Biochemist: The target is a bacterial thioredoxin family protein: MPAIIKIGKTAVGLFGLEAAVSKLKSLPESDTMPPAEAARKLLDIIGKKNYIPASARDLYLEALAGVWMEKHAPAGRERKRHLEIRILGPGCESCNRLEKTILSILDQKNIAADIHHVKDLDSIWRYEVFHTPALVINDEVLFAGRIPSRVKLENWIVELAEECSMPDHN

The starting design is a 73-residue minibinder: SDELKKLSDKQRLELMFAIYDILRHEKDPKLIKEGMEMMEEIADYISEEYRKKNGDRIFEIQQLYARLLEANQ

Predicted complex (target, then binder):
Amino acid sequence: MPAIIKIGKTAVGLFGLEAAVSKLKSLPESDTMPPAEAARKLLDIIGKKNYIPASARDLYLEALAGVWMEKHAPAGRERKRHLEIRILGPGCESCNRLEKTILSILDQKNIAADIHHVKDLDSIWRYEVFHTPALVINDEVLFAGRIPSRVKLENWIVELAEECSMPDHN
Amino acid sequence: SDELKKLSDKQRLELMFAIYDILRHEKDPKLIKEGMEMMEEIADYISEEYRKKNGDRIFEIQQLYARLLEANQ
Repeated sequence: MPAIIKIGKTAVGLFGLEAAVSKLKSLPESDTMPPAEAARKLLDIIGKKNYIPASARDLYLEALAGVWMEKHAPAGRERKRHLEIRILGPGCESCNRLEKTILSILDQKNIAADIHHVKDLDSIWRYEVFHTPALVINDEVLFAGRIPSRVKLENWIVELAEECSMPDHN
Repeated sequence: SDELKKLSDKQRLELMFAIYDILRHEKDPKLIKEGMEMMEEIADYISEEYRKKNGDRIFEIQQLYARLLEANQ
């Protein structure tokens, strides 16, 4: 399990990450802690030992959420086998339009995916996005607030789908 | 660790760089693991104040640490 994140081309190691994960795992609420909340708590702990640029904060939070999910993966977790798409939003018109656009892309491109519309505000807050609608694919927040063009959404979905079905060539 | 308490934060950071220079040439996985654990311990002693003022140097050692982590996989 690497304690490494990428900033552009640069790999950066995190001092104290394993200890921070262990500390957080010892809490009784760890089994139900959302990955975004766990990431924020981990960032607070490791921020005392590492230099974390303010401009990279979201990158660190995403990476730490991934580390937490890897350490706390439920039994039967499936990675790189299918797209898991989550739309975060309380069911507003723009949230519903986003969902329809994504479904249209999946159908047009013949891509199999699990799609979930997360409407519960407490659940949405656990992802720590500041604006809705937000789009999460395979645990990566792609955007929050401003909906990208259909072309950009399509390119992201196709690229991520190909990553799920392809062997690692690197 | 008693010797780490006597060092300044600057000396602690320089020790981390020195350990990296040794470990980058080391082939024994046990010694690499022990050296990486020493780097982790030293990082615990560096004060928040020093880290904030010297973020570029801390960032540099984090990059070197990443190289050790990748090589130890």

How does it sit?

Structural biologist: The binder's fifth helix lies along the target's Ile4 and its strand from Thr10 to Gly13. Binder residues Met16, Met39, Glu40, Ala43, Ile61, Gln62 and Tyr65 surround the target's Phe15, while Asp44 and Arg51 engage its Gly47 to Asn50 stretch. All structures and binding effects here are computed from modelled interfaces, not measured.

Biochemist: With that design as the reference, what happens to binding in the Glu40Arg, Gln63Arg variant?

Structural biologist: It likely drops sharply, and no reliable pose emerges. Glu40 hydrogen-bonded to the backbone of target Gly16, and Gln63 touched target Thr10. Arginine at 40 may be repelled by the target's nearby Lys49, though either replacement could be responsible.

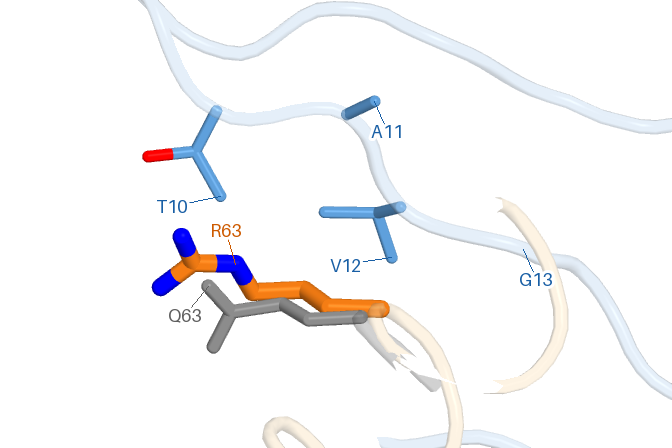
Gln63Arg overlaid on the earlier pose near target Thr10 to Gly13, with the old side chain gray, the new one orange and target residues blue. Throughout, dashed lines are the polar contacts of just the one model drawn; the text counts only contacts that most of the models share.

Biochemist: Gain, loss or no change from Ala66Ser with Leu69Ala?

Structural biologist: A predicted loss, with the pose uncertain. Both original residues rested on target Ile4, and Ala66 also on Ala11 and Val12. Adding a hydroxyl and shortening the leucine probably weakens this nonpolar patch.

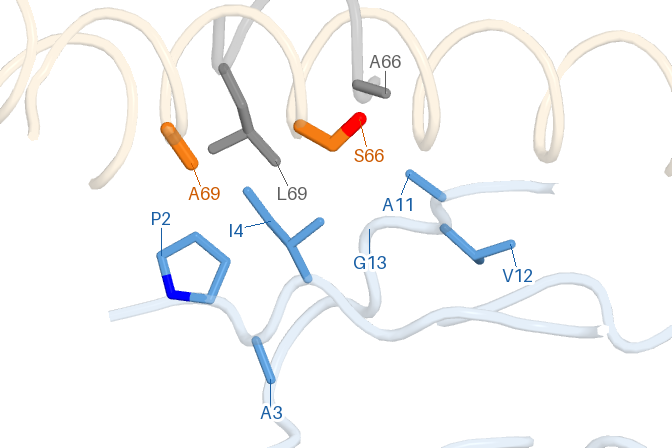
Ala66Ser and Leu69Ala near target Ile4, Ala11 and Val12.

Biochemist: Does the Gln62Arg, Tyr65Arg variant enhance binding?

Structural biologist: No, it is predicted to reduce binding greatly, and the model cannot place it confidently. Gln62 hydrogen-bonded to the target backbone at Gly13 and Tyr51, while Tyr65 covered Gly13 and Phe15. Two long, charged side chains may fit poorly there.

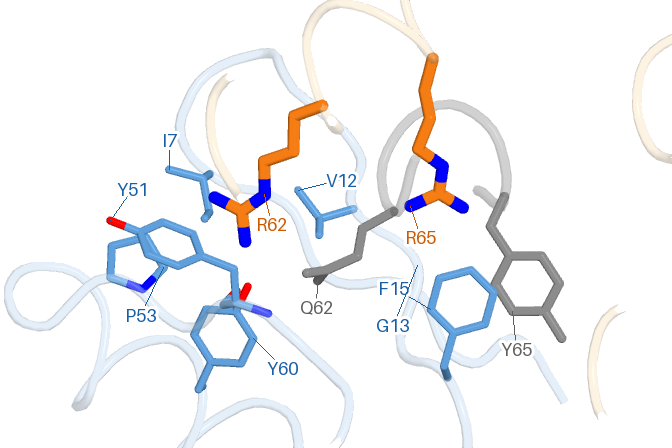
Gln62Arg and Tyr65Arg overlaid on the earlier pose near target Gly13, Phe15 and Tyr51.

Biochemist: What happens with Phe59Met and Gln73Glu?

Structural biologist: Binding likely stays put. Methionine keeps phenylalanine's contacts with target Val12 and Tyr51 and trades Ile7 for Pro53, suggesting an aromatic ring is dispensable. Neither residue at 73 holds a steady contact.

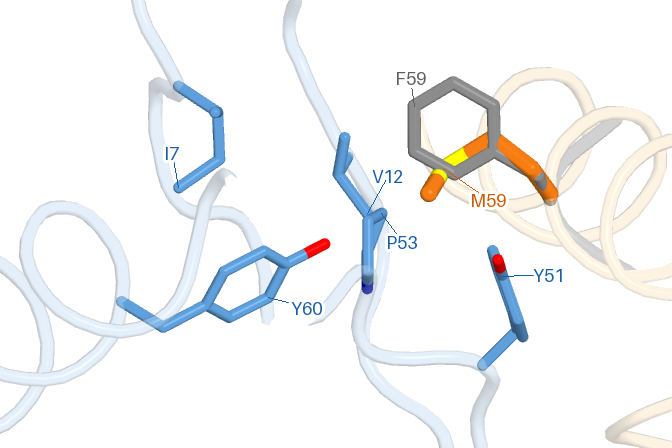
Phe59Met among target Ile7, Val12, Tyr51 and Pro53.

Biochemist: Gain, loss or no change from Phe59Arg with Gln62Asp?

Structural biologist: A large predicted loss, without a dependable pose. Arginine brings charge to the nonpolar site by target Val12, and aspartate may be too short to make glutamine's backbone bonds.

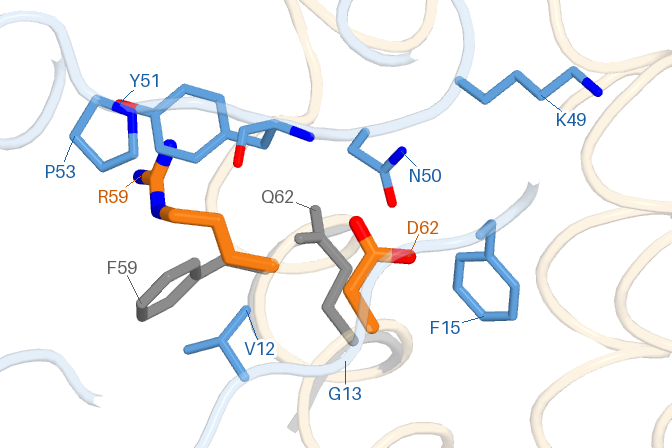
Phe59Arg and Gln62Asp overlaid on the earlier pose near target Val12, Gly13 and Tyr51.

Biochemist: Does Phe59Gln with Gln62Arg enhance binding?

Structural biologist: No, modelled binding falls steeply, and the placement is again unclear. Glutamine probably covers target Val12 and Tyr51 less well than phenylalanine, and arginine may crowd the Gly13 backbone. Their effects cannot be separated.

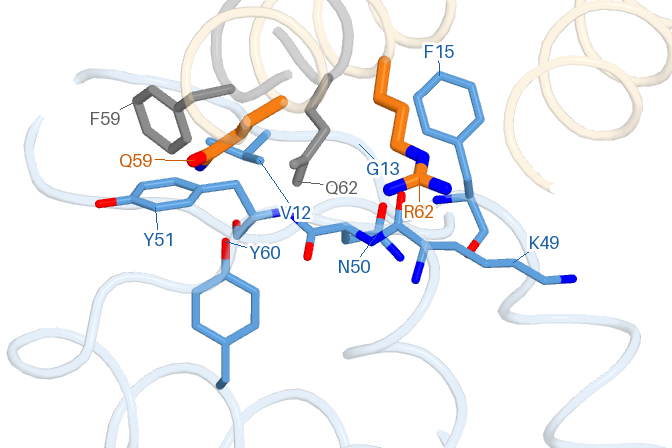
Phe59Gln and Gln62Arg overlaid on the earlier pose near target Val12, Gly13 and Tyr51.

Biochemist: What happens in the Ile58Ala, Gln73Glu variant?

Structural biologist: Binding likely holds level. Ile58 lay against target Asn50 and Tyr51, whereas alanine only grazes Tyr51, and position 73 stays unengaged. Bulk at 58 seems optional, so the starting design remains the reference.

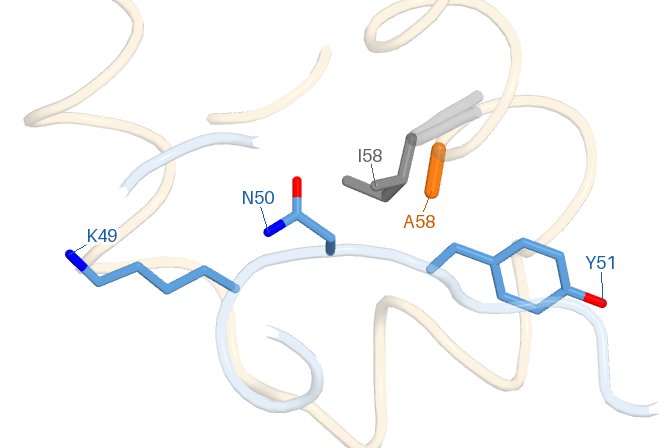
Ile58Ala beside target Asn50 and Tyr51.

Biochemist: Gain, loss or no change from Glu40Asp with Gln63Val?

Structural biologist: A predicted gain, making this the new reference. Asp40 keeps the contacts with target Phe15 and Gly16 and adds a salt bridge to Lys49, plus a hydrogen bond from its own backbone. Val63 touches target Thr10, as glutamine did. The shorter acid plausibly meets the lysine better, but valine may contribute too.

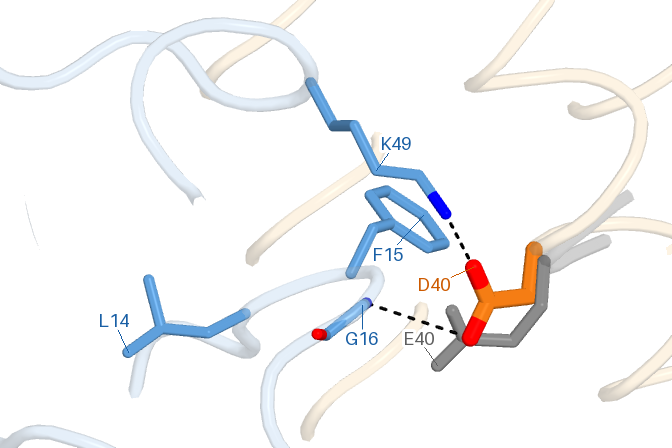
Glu40Asp beside target Phe15, Gly16 and Lys49.

Biochemist: Does Phe59Trp with Ala66Pro enhance binding?

Structural biologist: No, predicted binding is much weaker, with no trustworthy pose. Proline could distort the helix where Ala66 met target Ile4, Ala11 and Val12, and tryptophan may be too large for the space by Val12 and Tyr51.

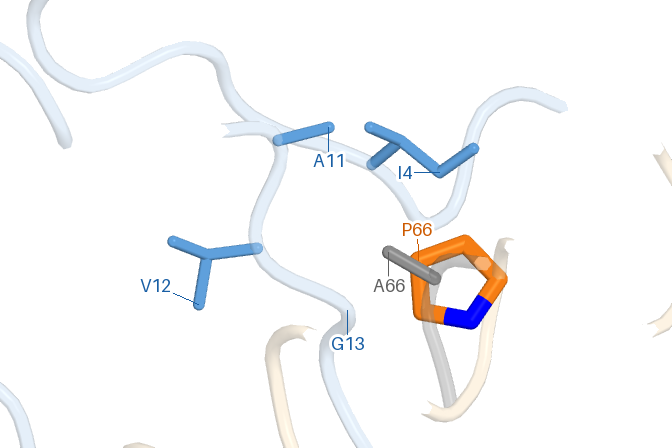
Ala66Pro overlaid on the earlier pose near target Ile4, Ala11 and Val12.

Biochemist: What happens with Lys52Gln and Ile58Met?

Structural biologist: Binding likely goes up, and both replacements enter the reference. Lys52 had no lasting contact, but Gln52 lies against target Tyr51. Met58 retains Tyr51 while giving up Asn50. Better coverage of that ring may outweigh a few contacts lost by binder Ile61 and Gln62.

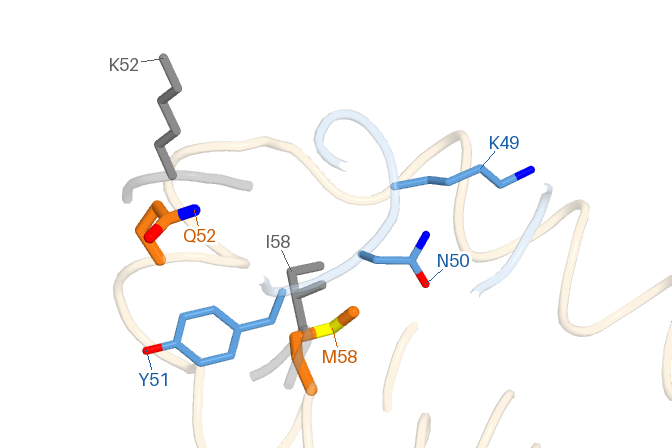
Lys52Gln and Ile58Met near target Asn50 and Tyr51.

Biochemist: Gain, loss or no change from Met16Tyr with Ala43Asp?

Structural biologist: A heavy predicted loss, with the pose in doubt. Met16 and Ala43 both bordered target Phe15, and Ala43 also touched Lys49. A rigid ring and a carboxylate probably suit this snug, nonpolar site poorly.

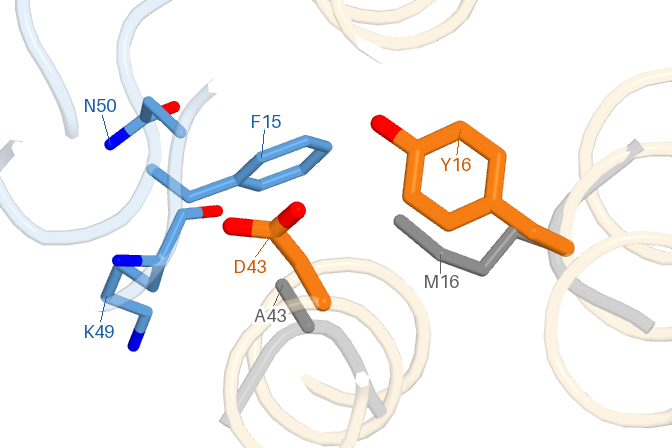
Met16Tyr and Ala43Asp overlaid on the earlier pose near target Phe15 and Lys49.

Biochemist: Does Gln62Glu with Tyr65Gly enhance binding?

Structural biologist: No, it is expected to reduce binding. Glu62 keeps glutamine's contacts, but Gly65 leaves target Gly13 and Phe15, and new contacts with target Met1 and Pro2 do not compensate. The missing ring is the likelier cause, though the added charge could matter.

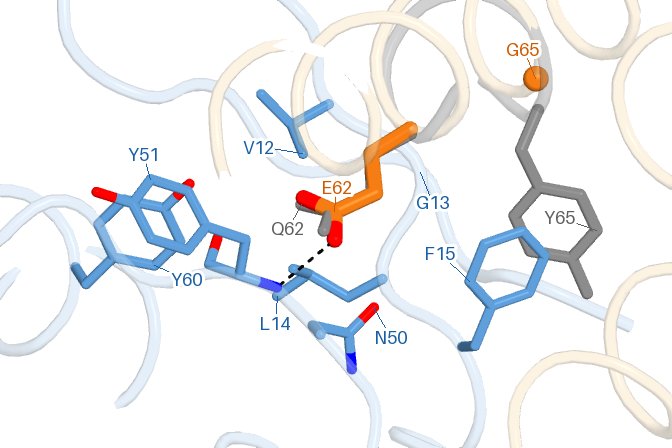
Gln62Glu and Tyr65Gly near target Gly13, Phe15 and Tyr51.

Biochemist: What happens with Met16Ile and Ile61Lys?

Structural biologist: Binding likely goes down a long way. Ile16 only brushes target Phe15, which methionine contacted firmly. Position 61 is marginal before and after, but lysine puts charge near the ring. Both could degrade the pocket, even though binder Met58 now reaches Phe15.

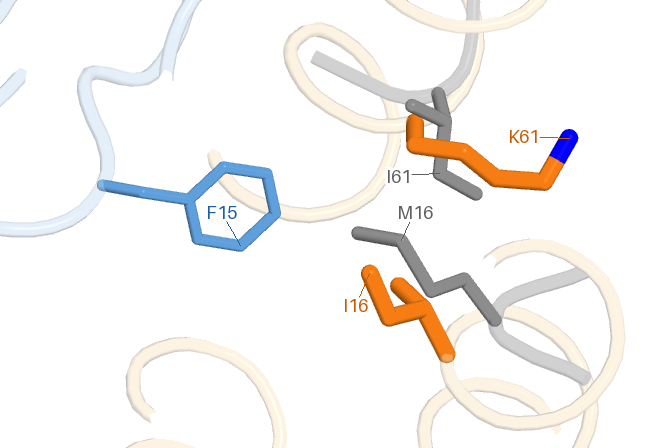
Met16Ile and Ile61Lys around target Phe15.

Biochemist: Gain, loss or no change from Met36Leu with Glu70Leu?

Structural biologist: A predicted gain, so the reference takes both. Position 36 has no steady target contact either way. Leu70 meets target Ile4 as glutamate did, so the contacts alone do not explain it, but leucine is plausibly a better partner for isoleucine.

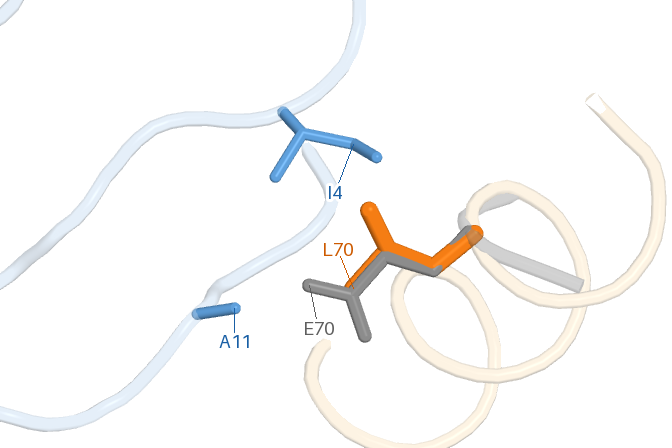
Glu70Leu near target Ile4 and Ala11.

Biochemist: Does Arg51Asp with Leu69Met enhance binding?

Structural biologist: No, computed binding drops substantially. Arg51 hydrogen-bonded to the target backbone at Gly47, Lys48 and Asn50. Aspartate cannot donate to backbone carbonyls, and it bonds only to Tyr51. Met69 keeps target Ala3 and Ile4 but loses Met1, and binder Asp40 loses its salt bridge. I suspect the missing arginine most.

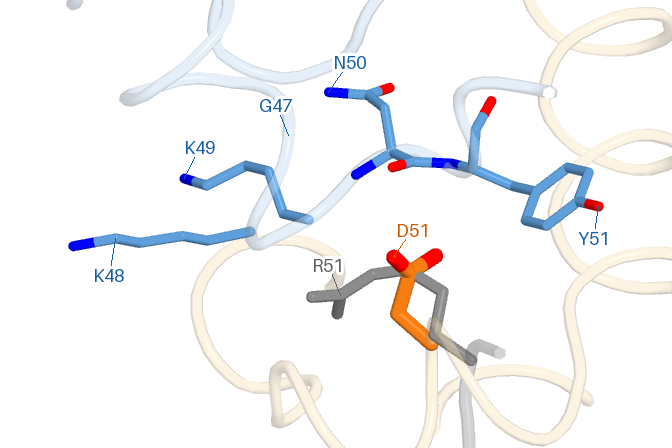
Arg51Asp beside target Gly47 to Tyr51.

Biochemist: What happens with Asp44Pro and Gln73Arg?

Structural biologist: Binding likely goes down. Pro44 touches target Lys49 but cannot replace aspartate's salt bridge, and binder Asp40 loses its bridge too, perhaps through helix distortion. Arg73's closer contact with target Met1 apparently cannot offset that.

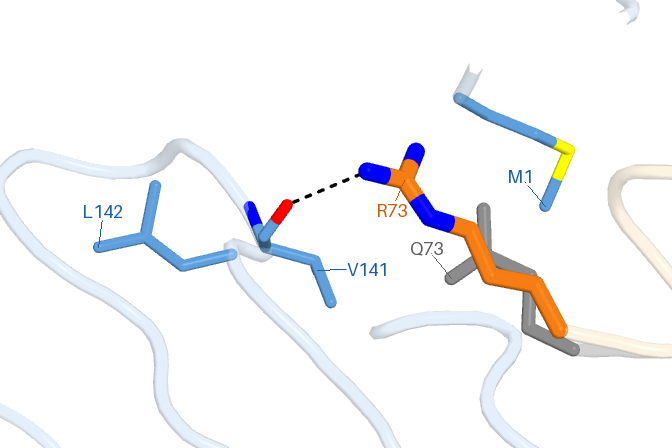
Gln73Arg near target Met1, Val141 and Leu142, with the old binder overlaid on the new pose.

Biochemist: Gain, loss or no change from Asp40Glu with Val63Gln?

Structural biologist: A large predicted loss. Restoring these starting residues preserves position 40's contacts with target Phe15 and Gly16 but removes its bonds to Lys49. Gln63 touches target Thr10 more than valine did, which points toward Asp40 as the valuable residue, although the two never change separately.

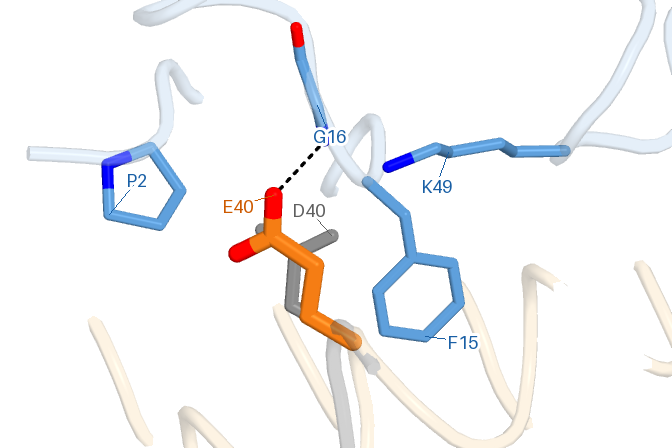
Asp40Glu beside target Phe15, Gly16 and Lys49.

Biochemist: Which design is best overall?

Structural biologist: The one carrying Met36Leu, Glu40Asp, Lys52Gln, Ile58Met, Gln63Val and Glu70Leu. Its interface is confidently modelled, and its predicted binding is far better than the starting design's.

Its sequence is: SDELKKLSDKQRLELMFAIYDILRHEKDPKLIKEGLEMMDEIADYISEEYRQKNGDRMFEIQVLYARLLLANQ

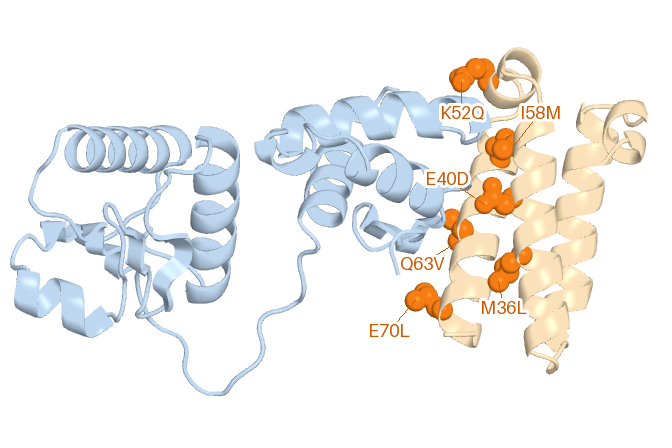
The final complex, with the target pale blue, the binder pale orange and side chains that differ from the start as orange spheres.

Biochemist: What does this target want from a binder?

Structural biologist: The predictions favor enclosing target Phe15 with binder Met16, Met39, a small Ala43 and an aromatic Tyr65. They favor acids at 40 and 44 for target Lys49, preferably aspartate at 40, with Arg51 and Gln62 bonding to the target's backbone. Gln52 and Met58 suit target Tyr51, and phenylalanine or methionine at 59 suits Val12. Ala66, Leu69 and Leu70 provide nonpolar cover for target Ile4.

They disfavor new charges around target Phe15 and Val12, prolines in the contacting helices, and stripping away the binder's side chains at 51 or 65. Because the replacements come in pairs, these preferences for individual positions remain inferences.